Our target is a Rieske domain-containing protein from Verrucomicrobiota, and our binder is a 75-residue minibinder. Every structure and binding outcome here is computed; none has been measured.

The target sequence: MMTKKLEMKMAEIFLKVADINELQEGRGIQKVVNNREIGLFCEDGQVFAIDGECPHVGGPLGEGFVEEGKVYCPLHGWPFDLKTGKCLTNSRAKVECFSTKVKDGEVFISLSE

The starting binder: QRSPEEKKTRQFIHQFRYLKRNFDKLSETKLRIAFGNLMRLYRLLKKSKSKAFIKSAREFFDFAKETGSEYLFYQ

The site has an acidic side, with target E63, E67 and E68 around the aromatic F65 and Y72, and a more hydrophobic side, where loops present V57, P60, P74, L75 and H76. The binder's first helix runs from the glutamates to the prolines, and its second covers target V57, L75 and H76. We build each design on the best so far, the incumbent, and compare the two.

## Design 1: Q15Y

We change the binder by Q15Y, and predicted binding is severely impaired. The glutamine, in the first helix, hydrogen-bonds to the backbone of target P74. Tyrosine rests against target F65 and P74 but loses that bond, and binder R2's salt bridge to target E67 goes too. The added bulk seems poor compensation.

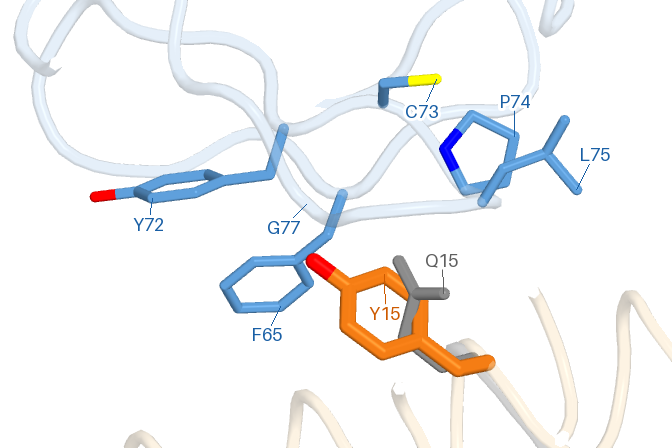
Q15Y near target F65 and P74, with the old side chain gray, the new one orange and target residues blue. Throughout, dashed lines are the polar contacts of just the one model drawn; the text follows the consensus of the predictions, so the two can differ.

## Design 2: N37W

Next, N37W, and its modelled consequence for the complex: little difference. This second-helix position lies against target H76, and tryptophan extends the contact to G77. That extra surface apparently adds little, so we keep asparagine.

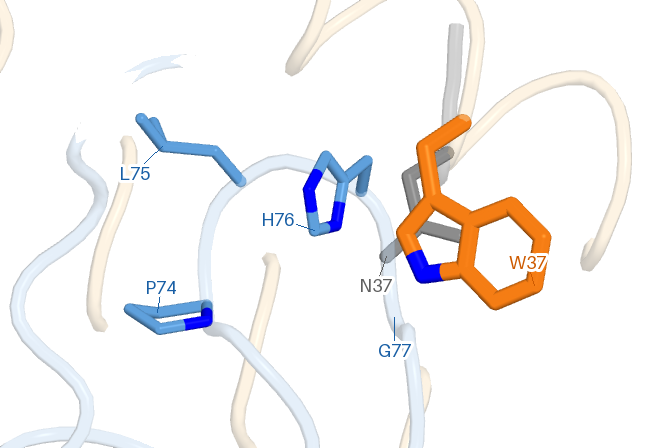
N37W beside target H76 and G77.

## Design 3: K7G and Y18Q

We evaluate K7G with Y18Q, which badly hurts predicted binding. Binder K7 forms a salt bridge with target E68, while Y18 covers target P60, E63 and P74. With both ends of the first helix's contact altered, the binder cannot be placed reliably. Either substitution could be responsible.

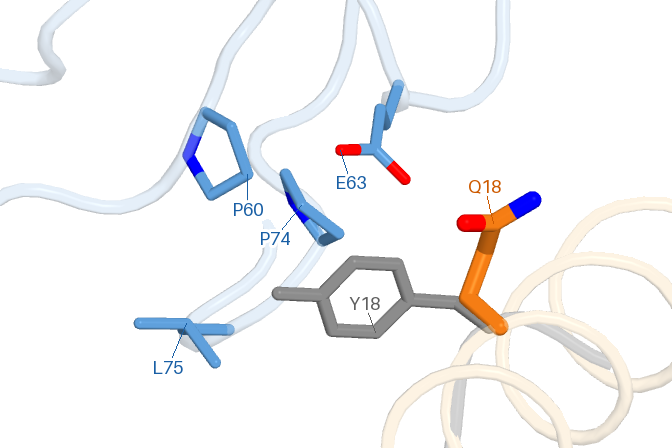
Y18Q, laid onto the incumbent's pose, near target P60, E63 and P74.

## Design 4: R2K and A34E

Against the incumbent, the R2K and A34E variant is predicted to bind far worse. Binder R2, in a loop, pairs with target E67, and A34, in the second helix, grazes target L75. A carboxylate beside leucine may be costly, but no dependable complex emerges to tell us.

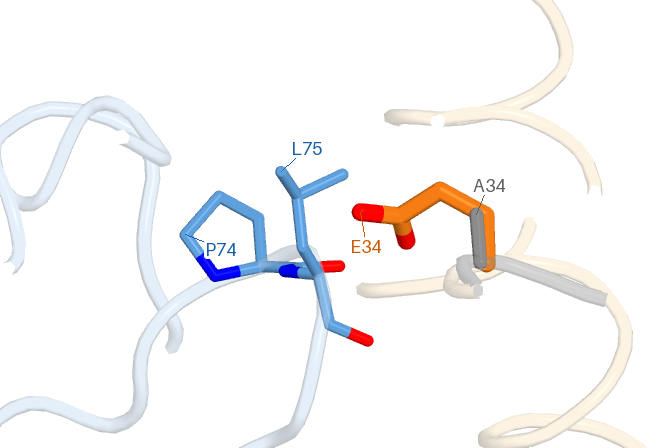
A34E, superimposed on the incumbent's pose, near target P74 and L75.

## Design 5: H14F

We make H14F, and predicted binding is enhanced. Histidine, in the first helix, hydrogen-bonds to the backbone of target E63, G64 and F65. Phenylalanine gives up those bonds and lies against all three residues, which suggests that a well-seated ring can outweigh them here. This becomes the incumbent.

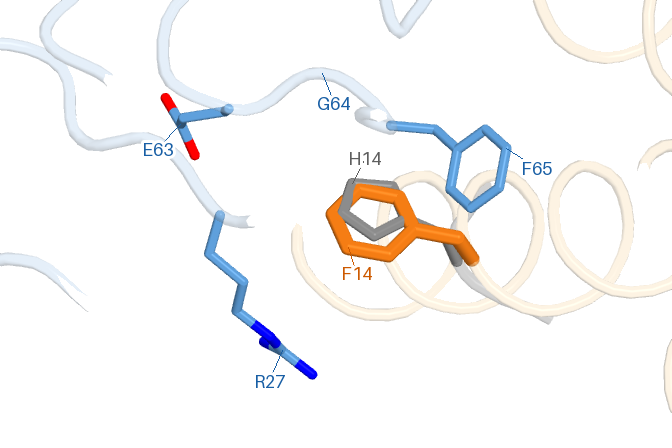
H14F against target E63, G64 and F65.

## Design 6: Q11M and I33Y

Now Q11M with I33Y, and the computed result: essentially no change. Methionine keeps the glutamine's contacts with target F65 and Y72. In the second helix, tyrosine keeps target V57 and L75 but trades H76 for H56, and binder A34 gains a backbone hydrogen bond to target L75. The effects may be small or may cancel. The incumbent stays.

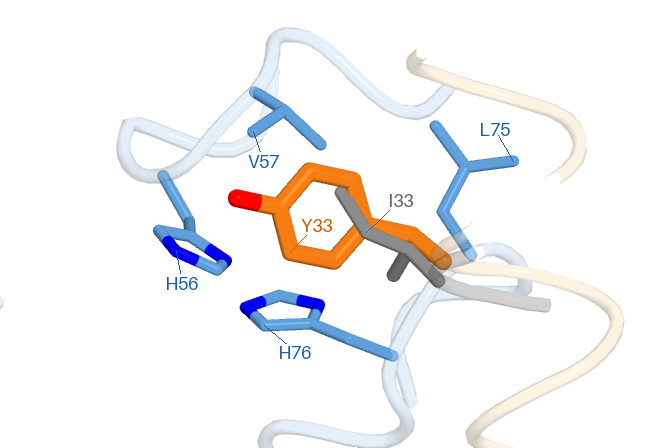
I33Y among target H56, V57, L75 and H76.

## Design 7: K7A and Y18G

We test K7A with Y18G, which greatly weakens modelled binding. These small residues remove both the charge that meets target E68 and the ring that covers target P60 and P74, and no convincing arrangement is found. Again, we cannot separate the two losses.

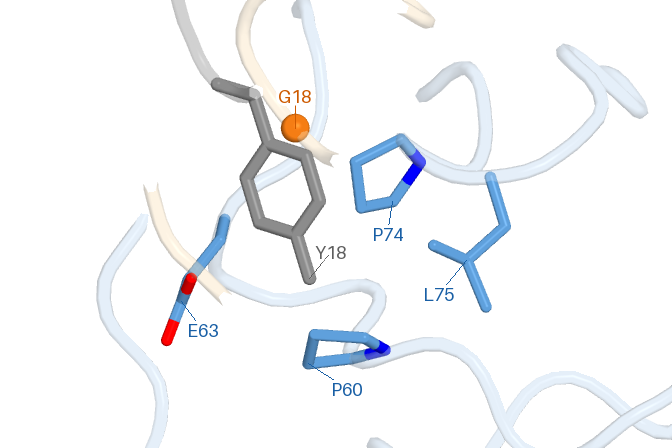
Y18G near target P60, E63 and P74.

## Design 8: Y18W and I33Y

The Y18W and I33Y variant is predicted to bind better than the incumbent. Tryptophan still covers target P60 and P74, but also reaches L75 and hydrogen-bonds to E63. Binder Y33 adds target H56 to isoleucine's contacts, and the backbone bond from A34 to target L75 appears again.

An indole plausibly suits this patch, offering a broad face to the prolines and an NH to the glutamate, although neither substitution is tested alone. We carry both forward.

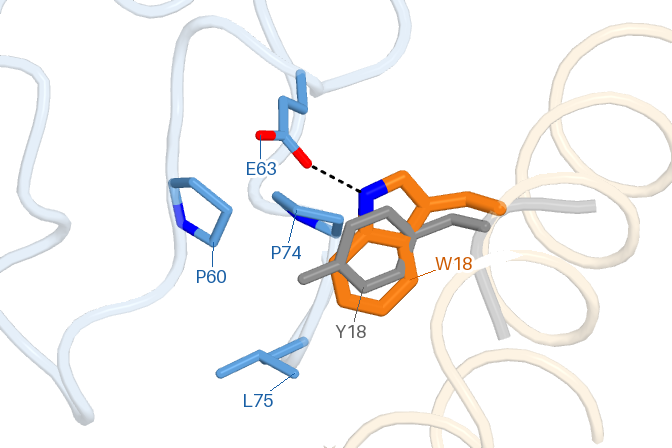
Y18W among target P60, E63, P74 and L75.

## Design 9: R2E and F14Q

We introduce R2E and F14Q, and predicted binding falls sharply. The salt bridge to target E67 gives way to two neighbouring negative charges. Glutamine bonds to the backbone of target G64 but covers less than the ring did, and binder Q15 loses its hold on target P74. Repulsion and lost packing may both contribute.

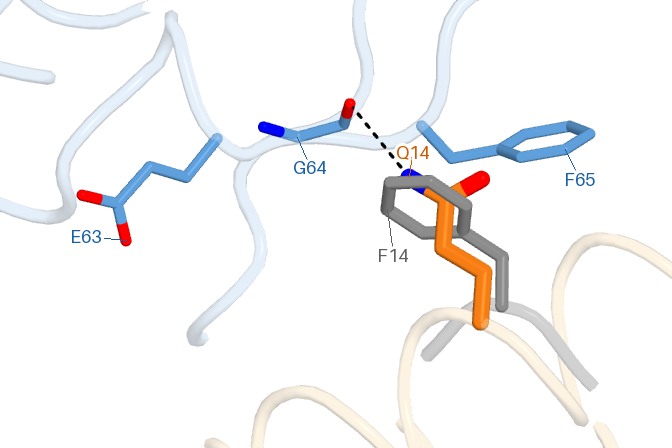
F14Q beside target E63, G64 and F65.

## Design 10: Q11R and Q15Y

Take Q11R with Q15Y, and the expected effect on binding: a large loss. Arginine keeps the contacts with target F65 and Y72. Tyrosine exchanges the bond to target P74 for bonds to the backbone of Y72 and C73, while binder A34 loses its bond to target L75. Both Q15Y designs fare badly, hinting that glutamine fits this spot better.

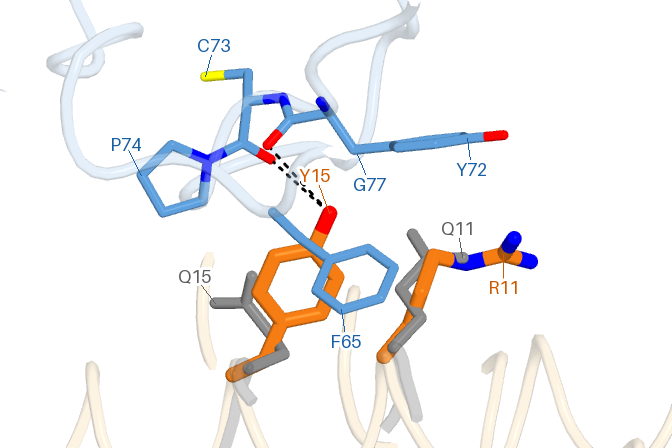
Q15Y and Q11R near target F65, Y72, C73 and P74.

## Design 11: W18I

We evaluate W18I alone, and it severely hurts predicted binding. The binder has no trustworthy placement. Isoleucine is hydrophobic, but it cannot donate the hydrogen bond to target E63 and is probably too short to span P60, P74 and L75.

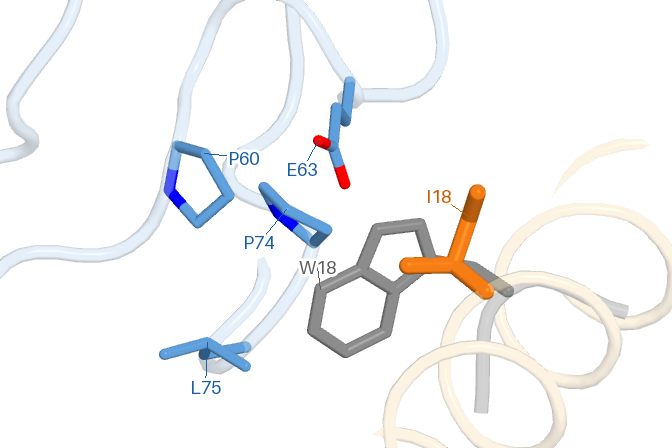
W18I near target P60, E63, P74 and L75.

## Design 12: W18L

Set against the incumbent, W18L is computed to bind far worse. Leucine branches differently from isoleucine, yet the complex is again uncertain. We can infer that the target's proline patch needs more than hydrophobicity, probably a large, flat ring. Tryptophan stays.

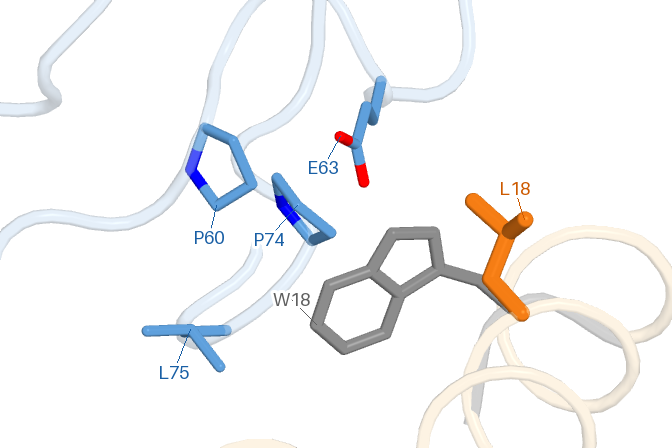
W18L, overlaid on the incumbent's pose, near target P60, E63, P74 and L75.

## Design 13: L26S and A34L

We change the binder by L26S and A34L, and modelled binding is impaired. Binder L26, in a loop, only brushes target L75, and serine makes no lasting contact. Leucine at 34 presses against target L75 but lacks alanine's backbone bond, perhaps because its bulk holds the chains apart. We keep neither.

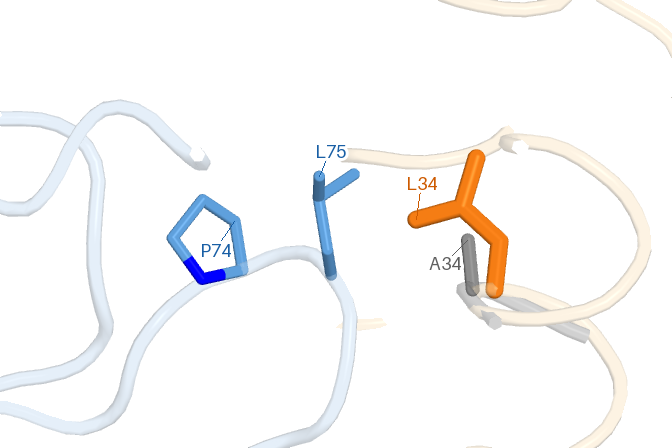
A34L beside target P74 and L75.

## Design 14: K7E and N22L

Consider K7E with N22L, and the predicted consequence for binding: a loss. Glutamate finds a salt bridge with target K70 and a hydrogen bond to Y72, but puts negative charge beside target E67 and E68, where lysine was complementary. Binder position 22 only skims target E63 either way, so repulsion is the likelier explanation, though it is not isolated.

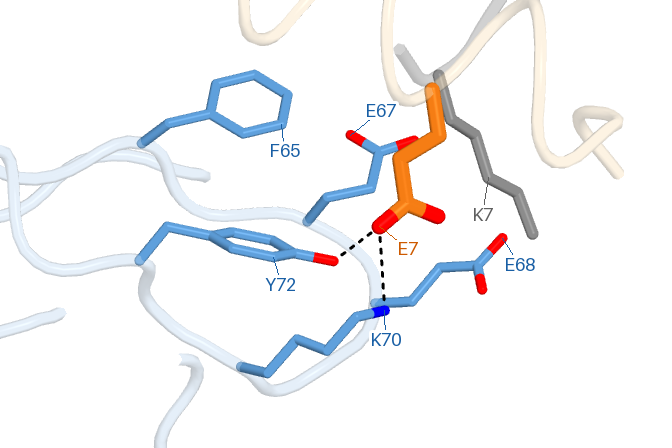
K7E among target E67, E68, K70 and Y72.

## Design 15: Q11I and F14W

We test Q11I with F14W, which strongly reduces predicted binding. Isoleucine still meets target F65 and Y72, and tryptophan still covers target G64 and F65, now bonding to the E63 backbone. These local contacts do not explain the drop. Farther away, binder K7 loses its packing against target E67 and E68 and approaches K70, so the helix may have shifted.

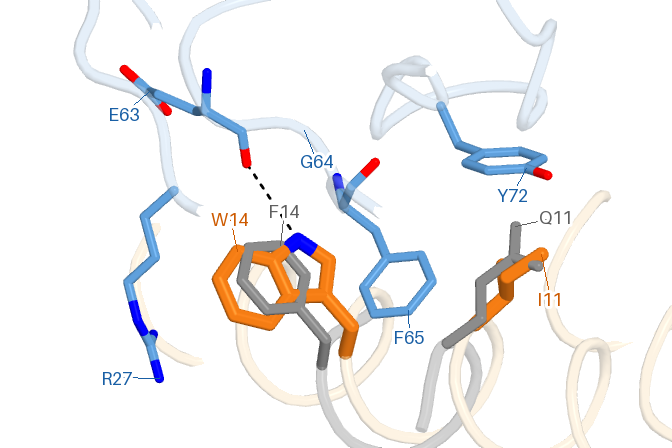
F14W and Q11I near target E63, G64, F65 and Y72.

## Design 16: K7V and F14H

The K7V and F14H variant is predicted to bind better than the incumbent. Valine touches target E67 but gives up the salt bridge to E68. Histidine restores bonds to the backbone of target E63 and F65. In the second helix, binder N37 gains contact with target L75, while Y33 leaves target H56 and A34 loses its backbone bond.

Phenylalanine beat histidine earlier, so either valine supplies the gain or the preference at 14 depends on its surroundings. We keep both substitutions.

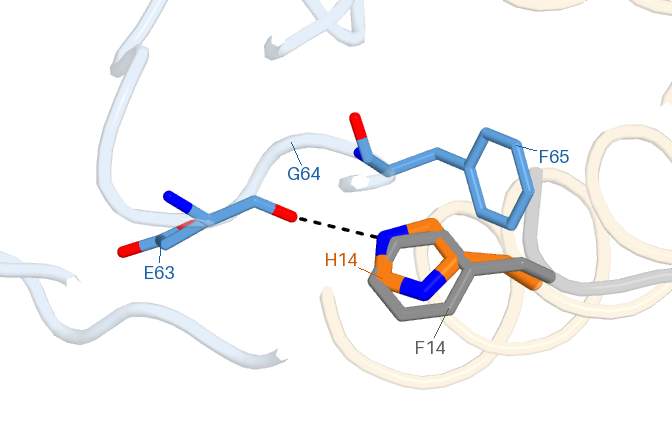
F14H against target E63, G64 and F65.

## What this target wants

Design 16 is our best overall. It differs from the start by K7V, Y18W and I33Y, and is predicted to bind far better, with a confidently modelled interface.

Its sequence: QRSPEEVKTRQFIHQFRWLKRNFDKLSETKLRYAFGNLMRLYRLLKKSKSKAFIKSAREFFDFAKETGSEYLFYQ

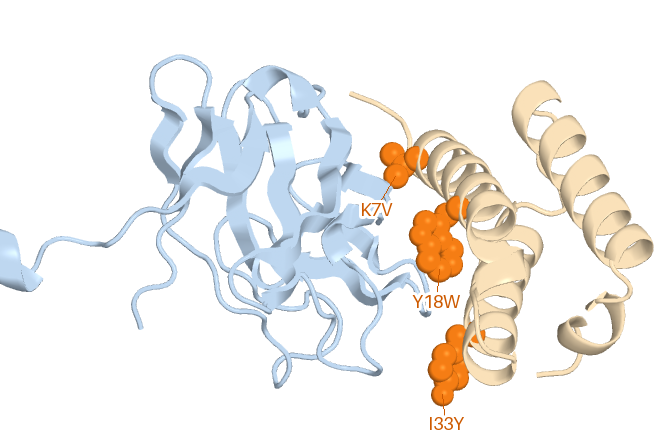
The final complex, with the target pale blue, the binder pale orange and the side chains that differ from the start as orange spheres.

The predictions favor a large aromatic at binder position 18, with tryptophan covering target P60, P74 and L75 and bonding to E63. They favor a single ring at 14, histidine or phenylalanine, over target G64 and F65, and glutamine at 15 to reach the backbone of target P74.

Around that core, the best design keeps R2 and R10 paired with target E67, Q11 against target F65 and Y72, and Y33 across target V57, L75 and H76, with a small alanine at 34. Position 7 can do without a positive charge, since valine serves there.

The clearest things to avoid are isoleucine or leucine at 18 and tyrosine at 15. With less certainty, because the substitutions come in pairs, the predictions also disfavor acidic residues facing target E67 and E68, glutamine or tryptophan at 14, and larger side chains at 34.